# Design review: an antibody Fv against a Halobacterial output domain-containing protein

The target was a Halobacterial output domain-containing protein from Halococcus: MSTTESLTNRERVENALAALLETDENGNSYRYFRASDLNDIDPEVSGAIAGSHLPTIEEESPLSNGLVVDRYTDTDCGPTLWTVRREQ

The starting Fv, with its heavy and light chains each numbered sequentially: VH: EVQLVESGGGVVQPGGSLRLSCVASGFTVSSYVMNWVRQAPGKGLEWVAFVIGKKGREYYAESVRGRFTISRDDSKNTVFLQMDSLRPEDTAIYYCAKEISVYSGGDPEIGMAHWGQGTLVTVSS VL: QSALTQPASVSGSPGQSITISCTGTSSDVGFLDYVSWYRQHPGEAPKAIIFDVSKRPSGISNRFSGSKFGNTASLTISGLQAEDEADYYCAALGRTTPRLFGGGTKVTVL

Predicted starting complex, target first:
Amino acid sequence: MSTTESLTNRERVENALAALLETDENGNSYRYFRASDLNDIDPEVSGAIAGSHLPTIEEESPLSNGLVVDRYTDTDCGPTLWTVRREQ
Amino acid sequence: EVQLVESGGGVVQPGGSLRLSCVASGFTVSSYVMNWVRQAPGKGLEWVAFVIGKKGREYYAESVRGRFTISRDDSKNTVFLQMDSLRPEDTAIYYCAKEISVYSGGDPEIGMAHWGQGTLVTVSS
Amino acid sequence: QSALTQPASVSGSPGQSITISCTGTSSDVGFLDYVSWYRQHPGEAPKAIIFDVSKRPSGISNRFSGSKFGNTASLTISGLQAEDEADYYCAALGRTTPRLFGGGTKVTVL
Repeated sequence: MSTTESLTNRERVENALAALLETDENGNSYRYFRASDLNDIDPEVSGAIAGSHLPTIEEESPLSNGLVVDRYTDTDCGPTLWTVRREQ
Repeated sequence: EVQLVESGGGVVQPGGSLRLSCVASGFTVSSYVMNWVRQAPGKGLEWVAFVIGKKGREYYAESVRGRFTISRDDSKNTVFLQMDSLRPEDTAIYYCAKEISVYSGGDPEIGMAHWGQGTLVTVSS
Repeated sequence: QSALTQPASVSGSPGQSITISCTGTSSDVGFLDYVSWYRQHPGEAPKAIIFDVSKRPSGISNRFSGSKFGNTASLTISGLQAEDEADYYCAALGRTTPRLFGGGTKVTVL
């Protein structure tokens, strides 16, 4: 499939989410995260870019690659805490 | 006033099933993380499951995965715990608890702010 | 295999201060600043006394305070009173288990 040169911002966010789970200490675990944490995985995914896609990713979960994203907190006064895991 | 009322506990033989209910008032269950937490007699608290988000996504402790199902009926403002293949070690008081993480305004506080009084499940031959 | 480590019991005299520890790992207590504490009197449901490491819910006395350093959270009860005699549990968010409780601490007022 495509290389990083052809990826949309949405695809970059999804790849960063998958990589986030793989870099967890257990490598296959559920993970709490904030949008800004994805920037540590892919410098082209700013917190603003991640935050603009995460609500739609939540709505569409489970994704075709098996990722499940849910909002844990939602607040007007600070970053939303999200969860990501694989199906099952 | 926030209230949580659990029901559906009882005595059942190993391998049996029970369905617990948690009726909520004073808030909308779909706007919060709703938890089941259990406490075996003389023992500590053990998290069992929570249900979260618009889709009512289910999360389980490993000890109950595959045997228990948490669900939510938003029209009745009620959370359920269907417990199948019950074992003696499932004997406990089961509490329903509202997580304080809010989906609207203010700073979220992550913790179980409101608890019901619990319903006793006894699995015994 | 799941529980955060708390002392089994702690005791103190009226008016003294006591501290209850809650030790986990970098994958739970050390992971996020979402440690909470619950008090449970015999025969009652648990009641939240601390959220987010150090925040008190409305109606909780300022005698209760919380802190965290590294992988250990602490609950301090100052001005110990008879009604503080109860079981106390810490809880945290974990990477592999969405919720973890400590094993509980029985507080005795002498």

All structures and outcomes below were computed, and none was confirmed by experiment.

Step 1. The starting design, serving as the template, received heavy Tyr59Phe and Val102Leu. Tyr59, in CDR-H2, had hydrogen-bonded to target Asp70 and Thr83 and rested against Arg85, while Val102, in CDR-H3, grazed target Thr73 and Asp74. Predicted binding was weaker, and the template stayed. The model could not place the variant reliably. Phenylalanine lacks the hydroxyl behind those hydrogen bonds, a plausible cause, though the leucine may have contributed.

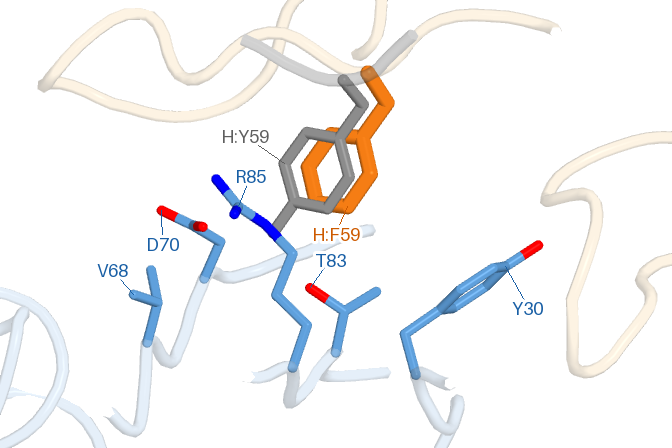
Heavy Tyr59Phe near target Asp70, Thr83 and Arg85, with the old side chain gray, the new one orange and target residues blue. Dashes in these pictures mark polar contacts in a single prediction; the description keeps to bonds found in a majority of the models.

Step 2. Heavy Val33Ile altered a CDR-H1 residue lying against target Tyr72, and heavy Tyr59Gly removed the side chain that reached target Asp70, Thr83 and Arg85. The pair came out far behind in the prediction and was dropped. No dependable pose emerged. Glycine gives up the ring as well as the hydroxyl, and isoleucine may have crowded Tyr72.

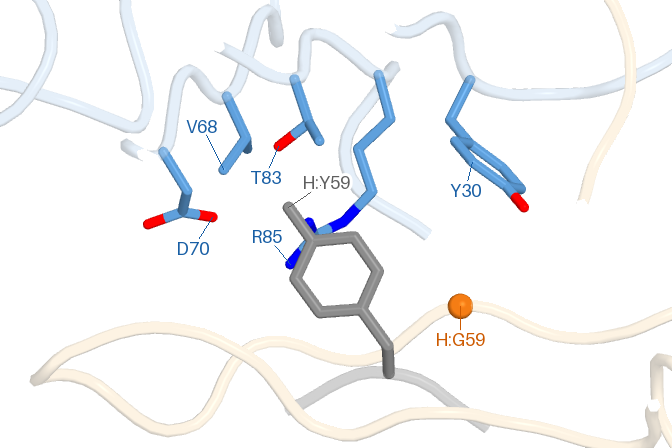
Heavy Tyr59Gly with target Asp70, Thr83 and Arg85.

Step 3. Heavy Glu58Thr and Tyr103Phe came with light Tyr34His. Glu58 had bonded through its backbone to target Arg85, Tyr103 had brushed target Arg71, and Tyr34 had packed against target Leu81. Predicted binding was about the same, so the template was retained. In a shifted pose, Thr58 kept the backbone bond, Phe103 met target Pro79, and His34 made no steady contact. Heavy Tyr59 lost its bond to target Asp70 while heavy Ile52 gained packing on target Thr83, among other exchanges that may have cancelled out.

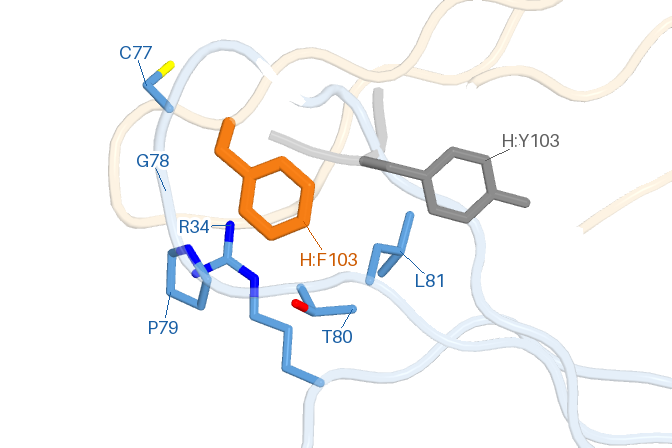
Heavy Tyr103Phe near target Pro79 and Leu81, with the old binder laid onto the new pose.

Step 4. Heavy Phe50Asp, Arg57Tyr and Tyr59Arg were combined. Phe50 had packed on target Tyr72, and Tyr59 had bonded to target Asp70 and Thr83. Arg57 had formed a salt bridge with target Asp70, bonded to the Ser61 backbone and touched Val68. By the model, the variant was far less likely to bind, and it was discarded. Its placement was uncertain. Several contacts around Asp70 and Tyr72 were disturbed together, so no single mutation could be blamed.

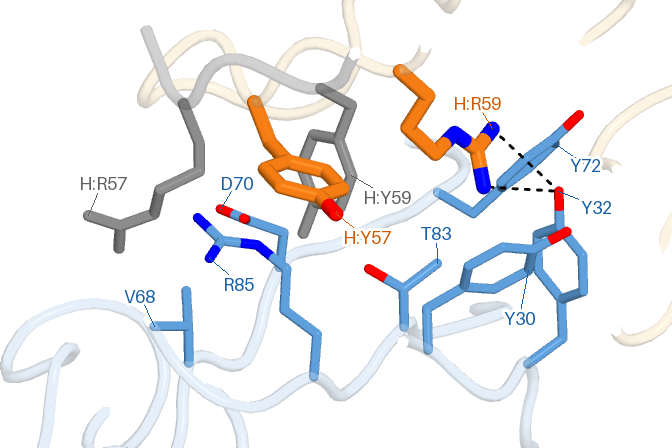
Heavy Arg57Tyr and Tyr59Arg with target Val68, Asp70, Thr83 and Arg85.

Step 5. Heavy Phe50Tyr added a hydroxyl to the ring beside target Tyr72, and heavy Tyr59Asp replaced the partner of target Asp70, Thr83 and Arg85. The variant fell behind in the prediction and was set aside. Tyr50 still packed on Tyr72, but Asp59 only grazed Arg85. Aspartate was probably too short to replace the tyrosine, and its charge would be unwelcome near Asp70.

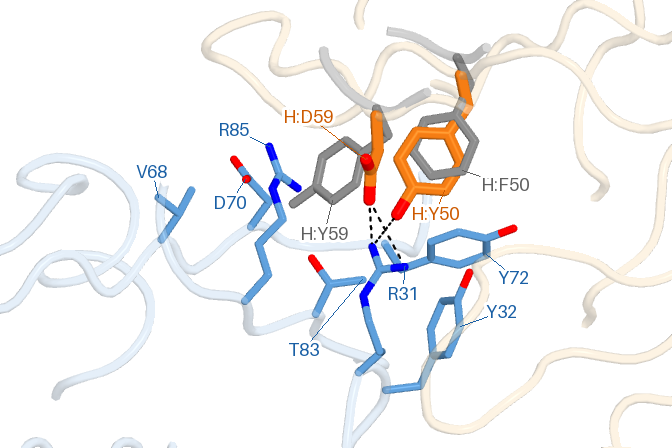
Heavy Tyr59Asp and Phe50Tyr with target Asp70, Tyr72, Thr83 and Arg85.

Step 6. Light Arg95Lys changed a CDR-L3 residue that had packed and formed a salt bridge with target Asp24, close to the like charge of target Arg31. Predicted binding was stronger, and this variant became the template. Lysine kept the salt bridge, lost the packing and remained near Arg31. Its slimmer tip may have fitted more easily beside that arginine, although the contacts did not clearly explain the gain.

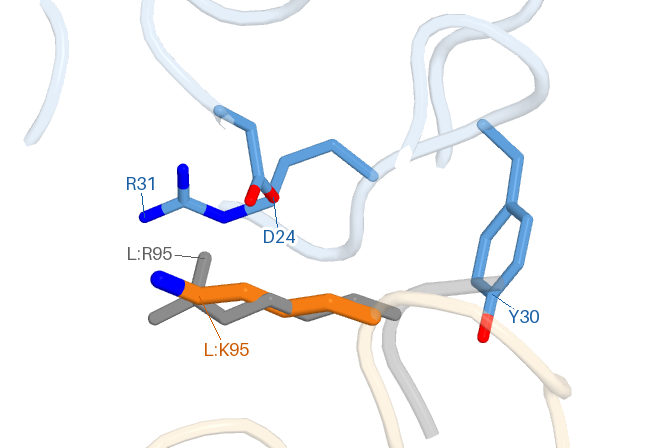
Light Arg95Lys with target Asp24, Tyr30 and Arg31.

Step 7. Heavy Glu99Asp shortened a side chain that both hydrogen-bonded to and packed on target Tyr72, and light Thr96Gly removed one touching target Asn26. The model rated this pair less likely to bind, and neither was kept. Asp99 held the hydrogen bond without the packing, Gly96 only skimmed target Asn28 and Tyr30, and light Phe31 lost touch with target Arg31. Smaller side chains probably loosened the fit.

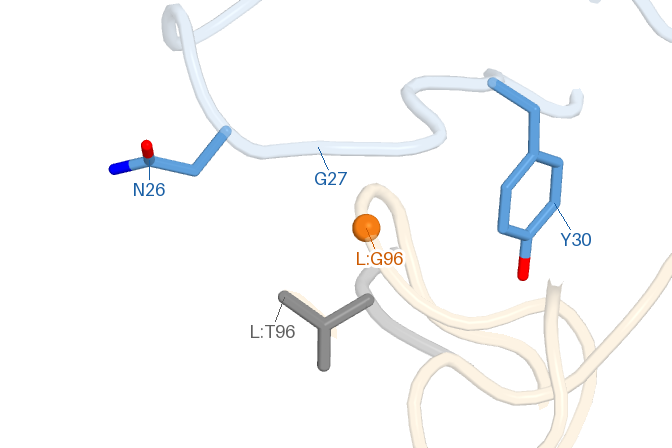
Light Thr96Gly with target Asn26, Gly27 and Tyr30.

Step 8. Heavy Ile110Leu, in CDR-H3, replaced a residue nestled against target Tyr72 and Thr73. It came out behind in the prediction, and isoleucine stayed. Leucine touched the same residues, so the contacts offered no explanation. Isoleucine's branching near the backbone may have suited the site better.

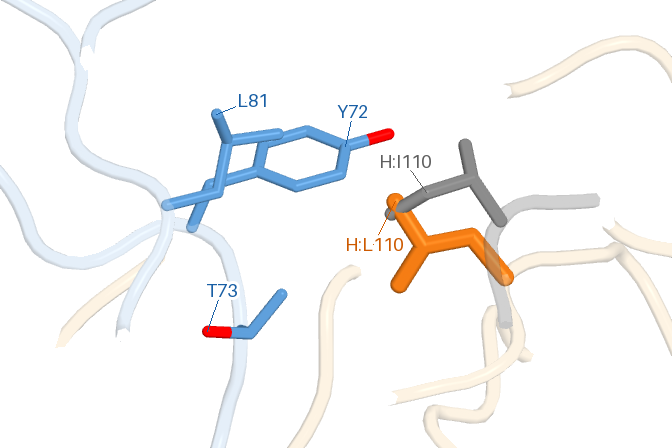
Heavy Ile110Leu with target Tyr72, Thr73 and Leu81.

Step 9. Heavy Arg57Asn was joined by light Thr96Asn and Thr97Ile. Arg57 had contacted target Ser61, Val68 and Asp70, Thr96 had touched target Asn26, and the Thr97 backbone had bonded to target Tyr30. The trio came out ahead in the prediction and entered the template. Asn57 gave up Ser61 and traded the salt bridge for a hydrogen bond to Asp70, still packing there and on Val68. Asn96 lightly touched target Asp24, Asn28 and Tyr30, Ile97 had no steady partner, and the heavy Gly106 backbone gained a bond to target Thr75. A neutral amide may have served Asp70 without bringing positive charge near target Arg85, but its effect was not isolated.

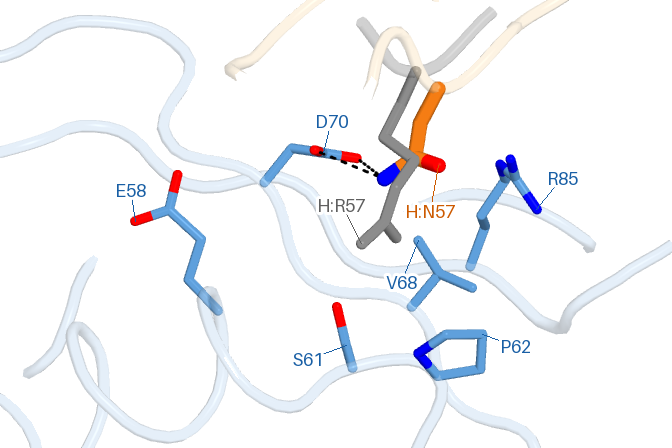
Heavy Arg57Asn with target Ser61, Val68, Asp70 and Arg85.

Step 10. Heavy Lys54Arg and Asn57Tyr accompanied light Arg99Val. Lys54 had lacked a steady contact, Asn57 had engaged target Val68 and Asp70, and Arg99 had hydrogen-bonded to target Tyr72. Predicted binding weakened, leaving the template unchanged. Arg54 found no lasting partner, Tyr57 retained only Val68, and Val99 grazed target Tyr32 and Tyr72. Losing the bond to Asp70 was one possible cause.

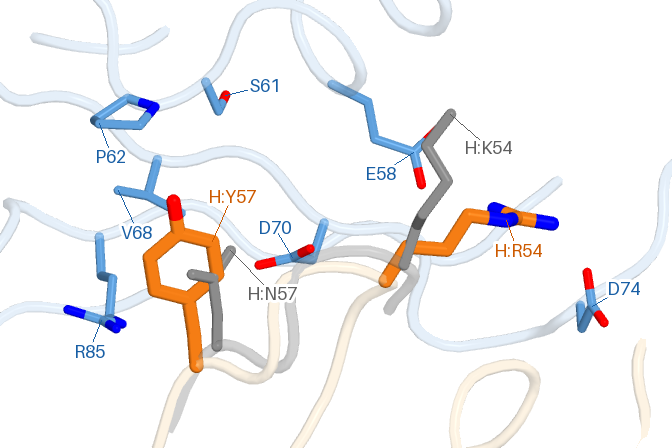
Heavy Asn57Tyr and Lys54Arg with target Val68, Asp70 and Asp74.

Step 11. Heavy Glu58Trp put a large ring on a residue whose backbone bonded to target Arg85. The variant was less likely to bind, by the model, and was not adopted. Tryptophan kept that bond and added packing on Arg85, but heavy Gly106 lost its bond to target Thr75. Since threonine had been tolerated here in step 3, bulk seemed a likelier problem than the lost charge.

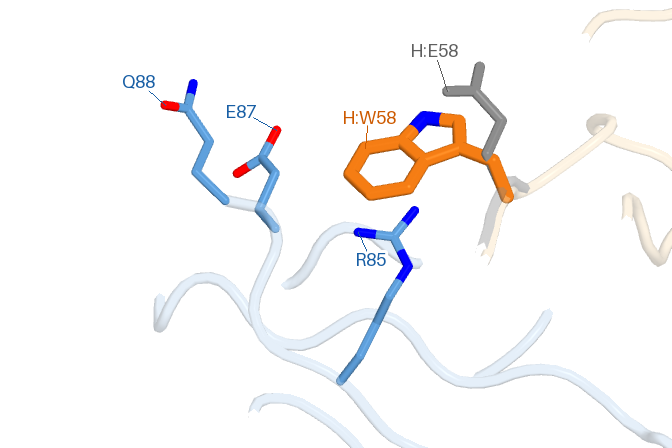
Heavy Glu58Trp with target Arg85, Glu87 and Gln88.

Step 12. Heavy Asn57Arg, light Lys95Arg and light Asn96Thr restored starting residues. In the template, Asn57 had bonded to target Asp70, Lys95 had leaned on target Arg31, and Asn96 had brushed target Asp24, Asn28 and Tyr30. The reversion finished behind in the prediction and was dropped. Arg57 regained its salt bridge and Ser61 bond, but Arg95 sat near the charge of Arg31 without packing, and Thr96 only grazed Tyr30. Light Ile97, the sole remaining mutation, apparently could not sustain the earlier gains alone.

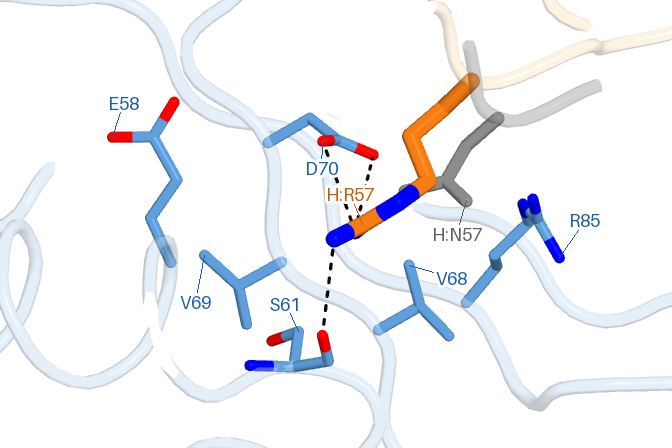
Heavy Asn57Arg with target Ser61, Val68, Asp70 and Arg85.

Step 13. Heavy Gly53Arg and Gly105Ser added side chains where the glycines had just reached target Asp70 and target Thr75 to Cys77, respectively. The prediction came out roughly level, and the template stood. Arg53 formed a salt bridge with target Asp74 but lay near target Arg71. Ser105 made no steady contact, and the bond from heavy Gly106 to target Thr75 disappeared. Repulsion and that loss may have offset the new bridge.

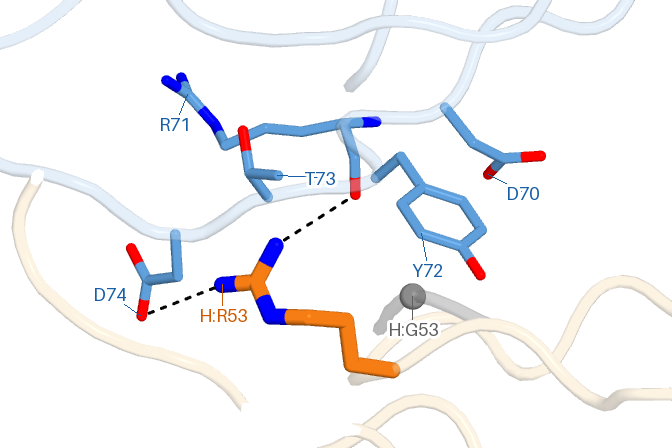
Heavy Gly53Arg with target Asp70, Arg71 and Asp74.

Step 14. Heavy Phe50Pro, Glu99Arg and Tyr103Thr were tried together. Phe50 and Glu99 had both packed on target Tyr72, while Tyr103 had skimmed target Asp74. Predicted binding was far weaker, and all were discarded. The model found no trustworthy arrangement. Proline in a strand and a reversed charge could each have disrupted the pocket around Tyr72.

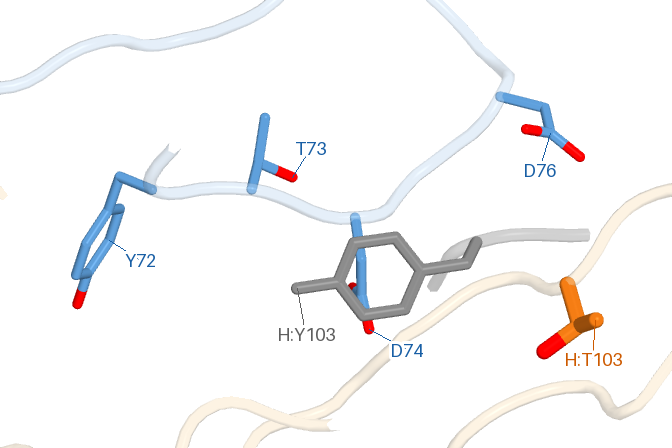
Heavy Tyr103Thr with target Tyr72, Thr73, Asp74 and Asp76.

Step 15. Heavy Asn57Leu replaced an amide bonded to target Asp70, and light Leu93Phe enlarged a residue lying against target Tyr32. By the model, this pair was much less likely to bind, so the template remained. The pose was too uncertain to read contacts from. Leucine's side chain cannot hydrogen-bond to Asp70, and phenylalanine may have crowded Tyr32.

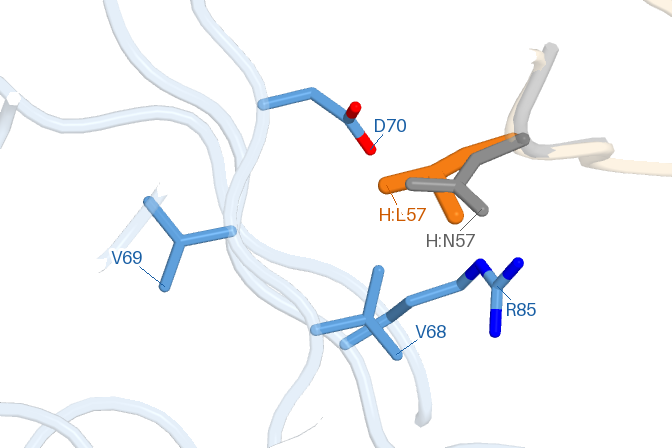
Heavy Asn57Leu near target Val68, Asp70 and Arg85, with the variant laid onto the earlier design's pose.

Step 16. Heavy Asp107Ser changed a residue grazing target Thr75 and Cys77, and light Arg99Ser changed one hydrogen-bonded to target Tyr72. Predicted binding strengthened, and both joined the template. Neither serine touched the target steadily. Elsewhere, heavy Trp47 gained packing on target Tyr30, heavy Tyr59 packed on target Asp70, and heavy Lys55 bonded to the target Glu58 backbone, while backbone bonds from heavy Gly106 and light Pro98 were lost. The smaller residues may have let the interface settle, although valine at light 99 had brought no such gain alongside the other mutations of step 10.

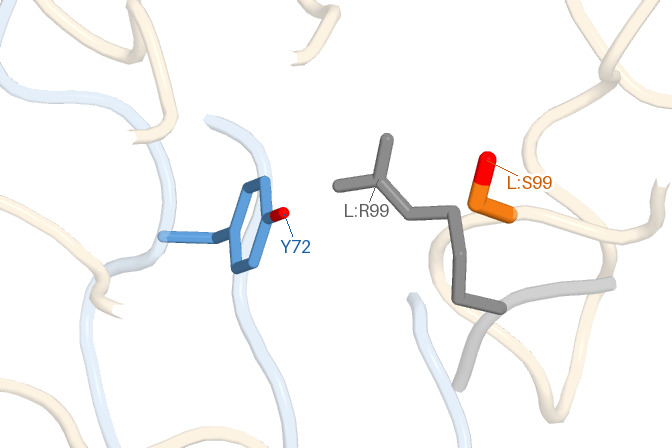
Light Arg99Ser with target Tyr72.

Step 17. Heavy Pro108Glu altered a CDR-H3 residue that by then had no steady target contact. It trailed the template in the prediction and was not kept. Glutamate made no steady contact either, so any cause was probably indirect, such as the loss of proline's restraint on the loop.

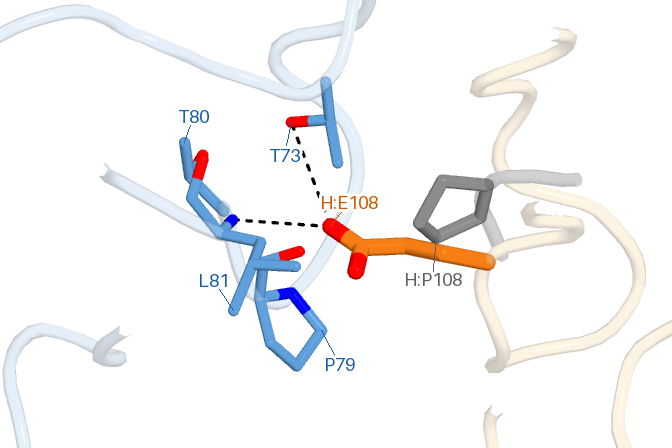
Heavy Pro108Glu with target Thr73, Pro79, Thr80 and Leu81.

Step 18. Heavy Phe50Ser removed the ring that packed on target Tyr72. Predicted binding was much weaker, and phenylalanine stayed. Serine made no steady contact, and heavy Trp47, Ile52 and Glu58 lost their holds on target Tyr30, Asp70 and Arg85, respectively. The ring therefore appeared to support the surrounding interface too, consistent with the large setbacks in steps 4 and 14.

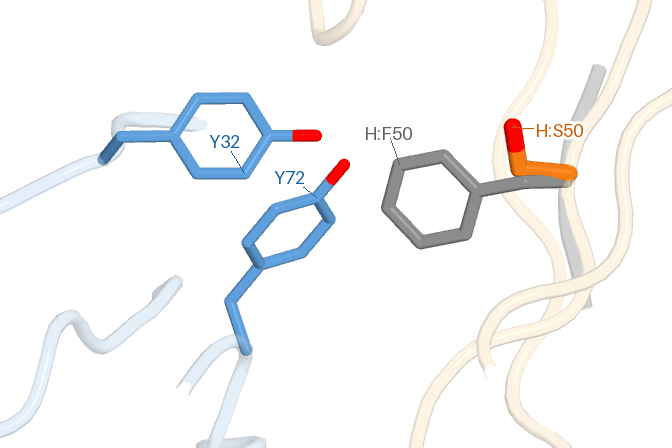
Heavy Phe50Ser with target Tyr32 and Tyr72.

The best design was the template from step 16, which came out far ahead of the start in the prediction and had a confidently modelled interface. It carried heavy Arg57Asn and Asp107Ser with light Arg95Lys, Thr96Asn, Thr97Ile and Arg99Ser.

Its sequence was: VH: EVQLVESGGGVVQPGGSLRLSCVASGFTVSSYVMNWVRQAPGKGLEWVAFVIGKKGNEYYAESVRGRFTISRDDSKNTVFLQMDSLRPEDTAIYYCAKEISVYSGGSPEIGMAHWGQGTLVTVSS VL: QSALTQPASVSGSPGQSITISCTGTSSDVGFLDYVSWYRQHPGEAPKAIIFDVSKRPSGISNRFSGSKFGNTASLTISGLQAEDEADYYCAALGKNIPSLFGGGTKVTVL

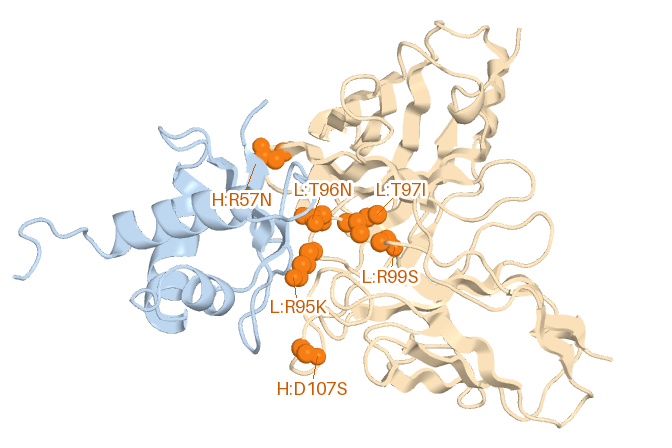
The whole final complex, with the target pale blue, the binder pale orange and side chains that differ from the start as orange spheres.

The predictions favored a close-fitting, largely hydrophobic pocket for target Tyr72, built from heavy Val33, Phe50, Ile52 and Ile110, with heavy Glu99 adding a hydrogen bond. Single mutations supported an aromatic ring at heavy 50 and isoleucine at 110. Around target Asp70, they favored hydrogen-bond donors: a compact amide at heavy 57, and tyrosine at heavy 59, which also reached target Thr83 and Arg85. Every variant replacing Tyr59 fell behind, though each carried other mutations. Heavy Lys55 bonded to the backbone of target Glu58, Glu59 and Ser61.

On the light chain, the final model placed Phe31, Leu93 and Pro98 against target Tyr32, and Leu32 and Leu93 against target Leu81. The predictions favored lysine over arginine at light 95, beside target Arg31, and an amide at light 96, which ultimately bonded to target Asp24, Asn28 and Tyr30. Serines at heavy 107 and light 99 were favored as a pair. The changes to avoid, by the model, were removing the ring at heavy 50 or the hydroxyl at 59, placing leucine or tyrosine at heavy 57, adding tryptophan at heavy 58, and exchanging heavy Pro108 for glutamate.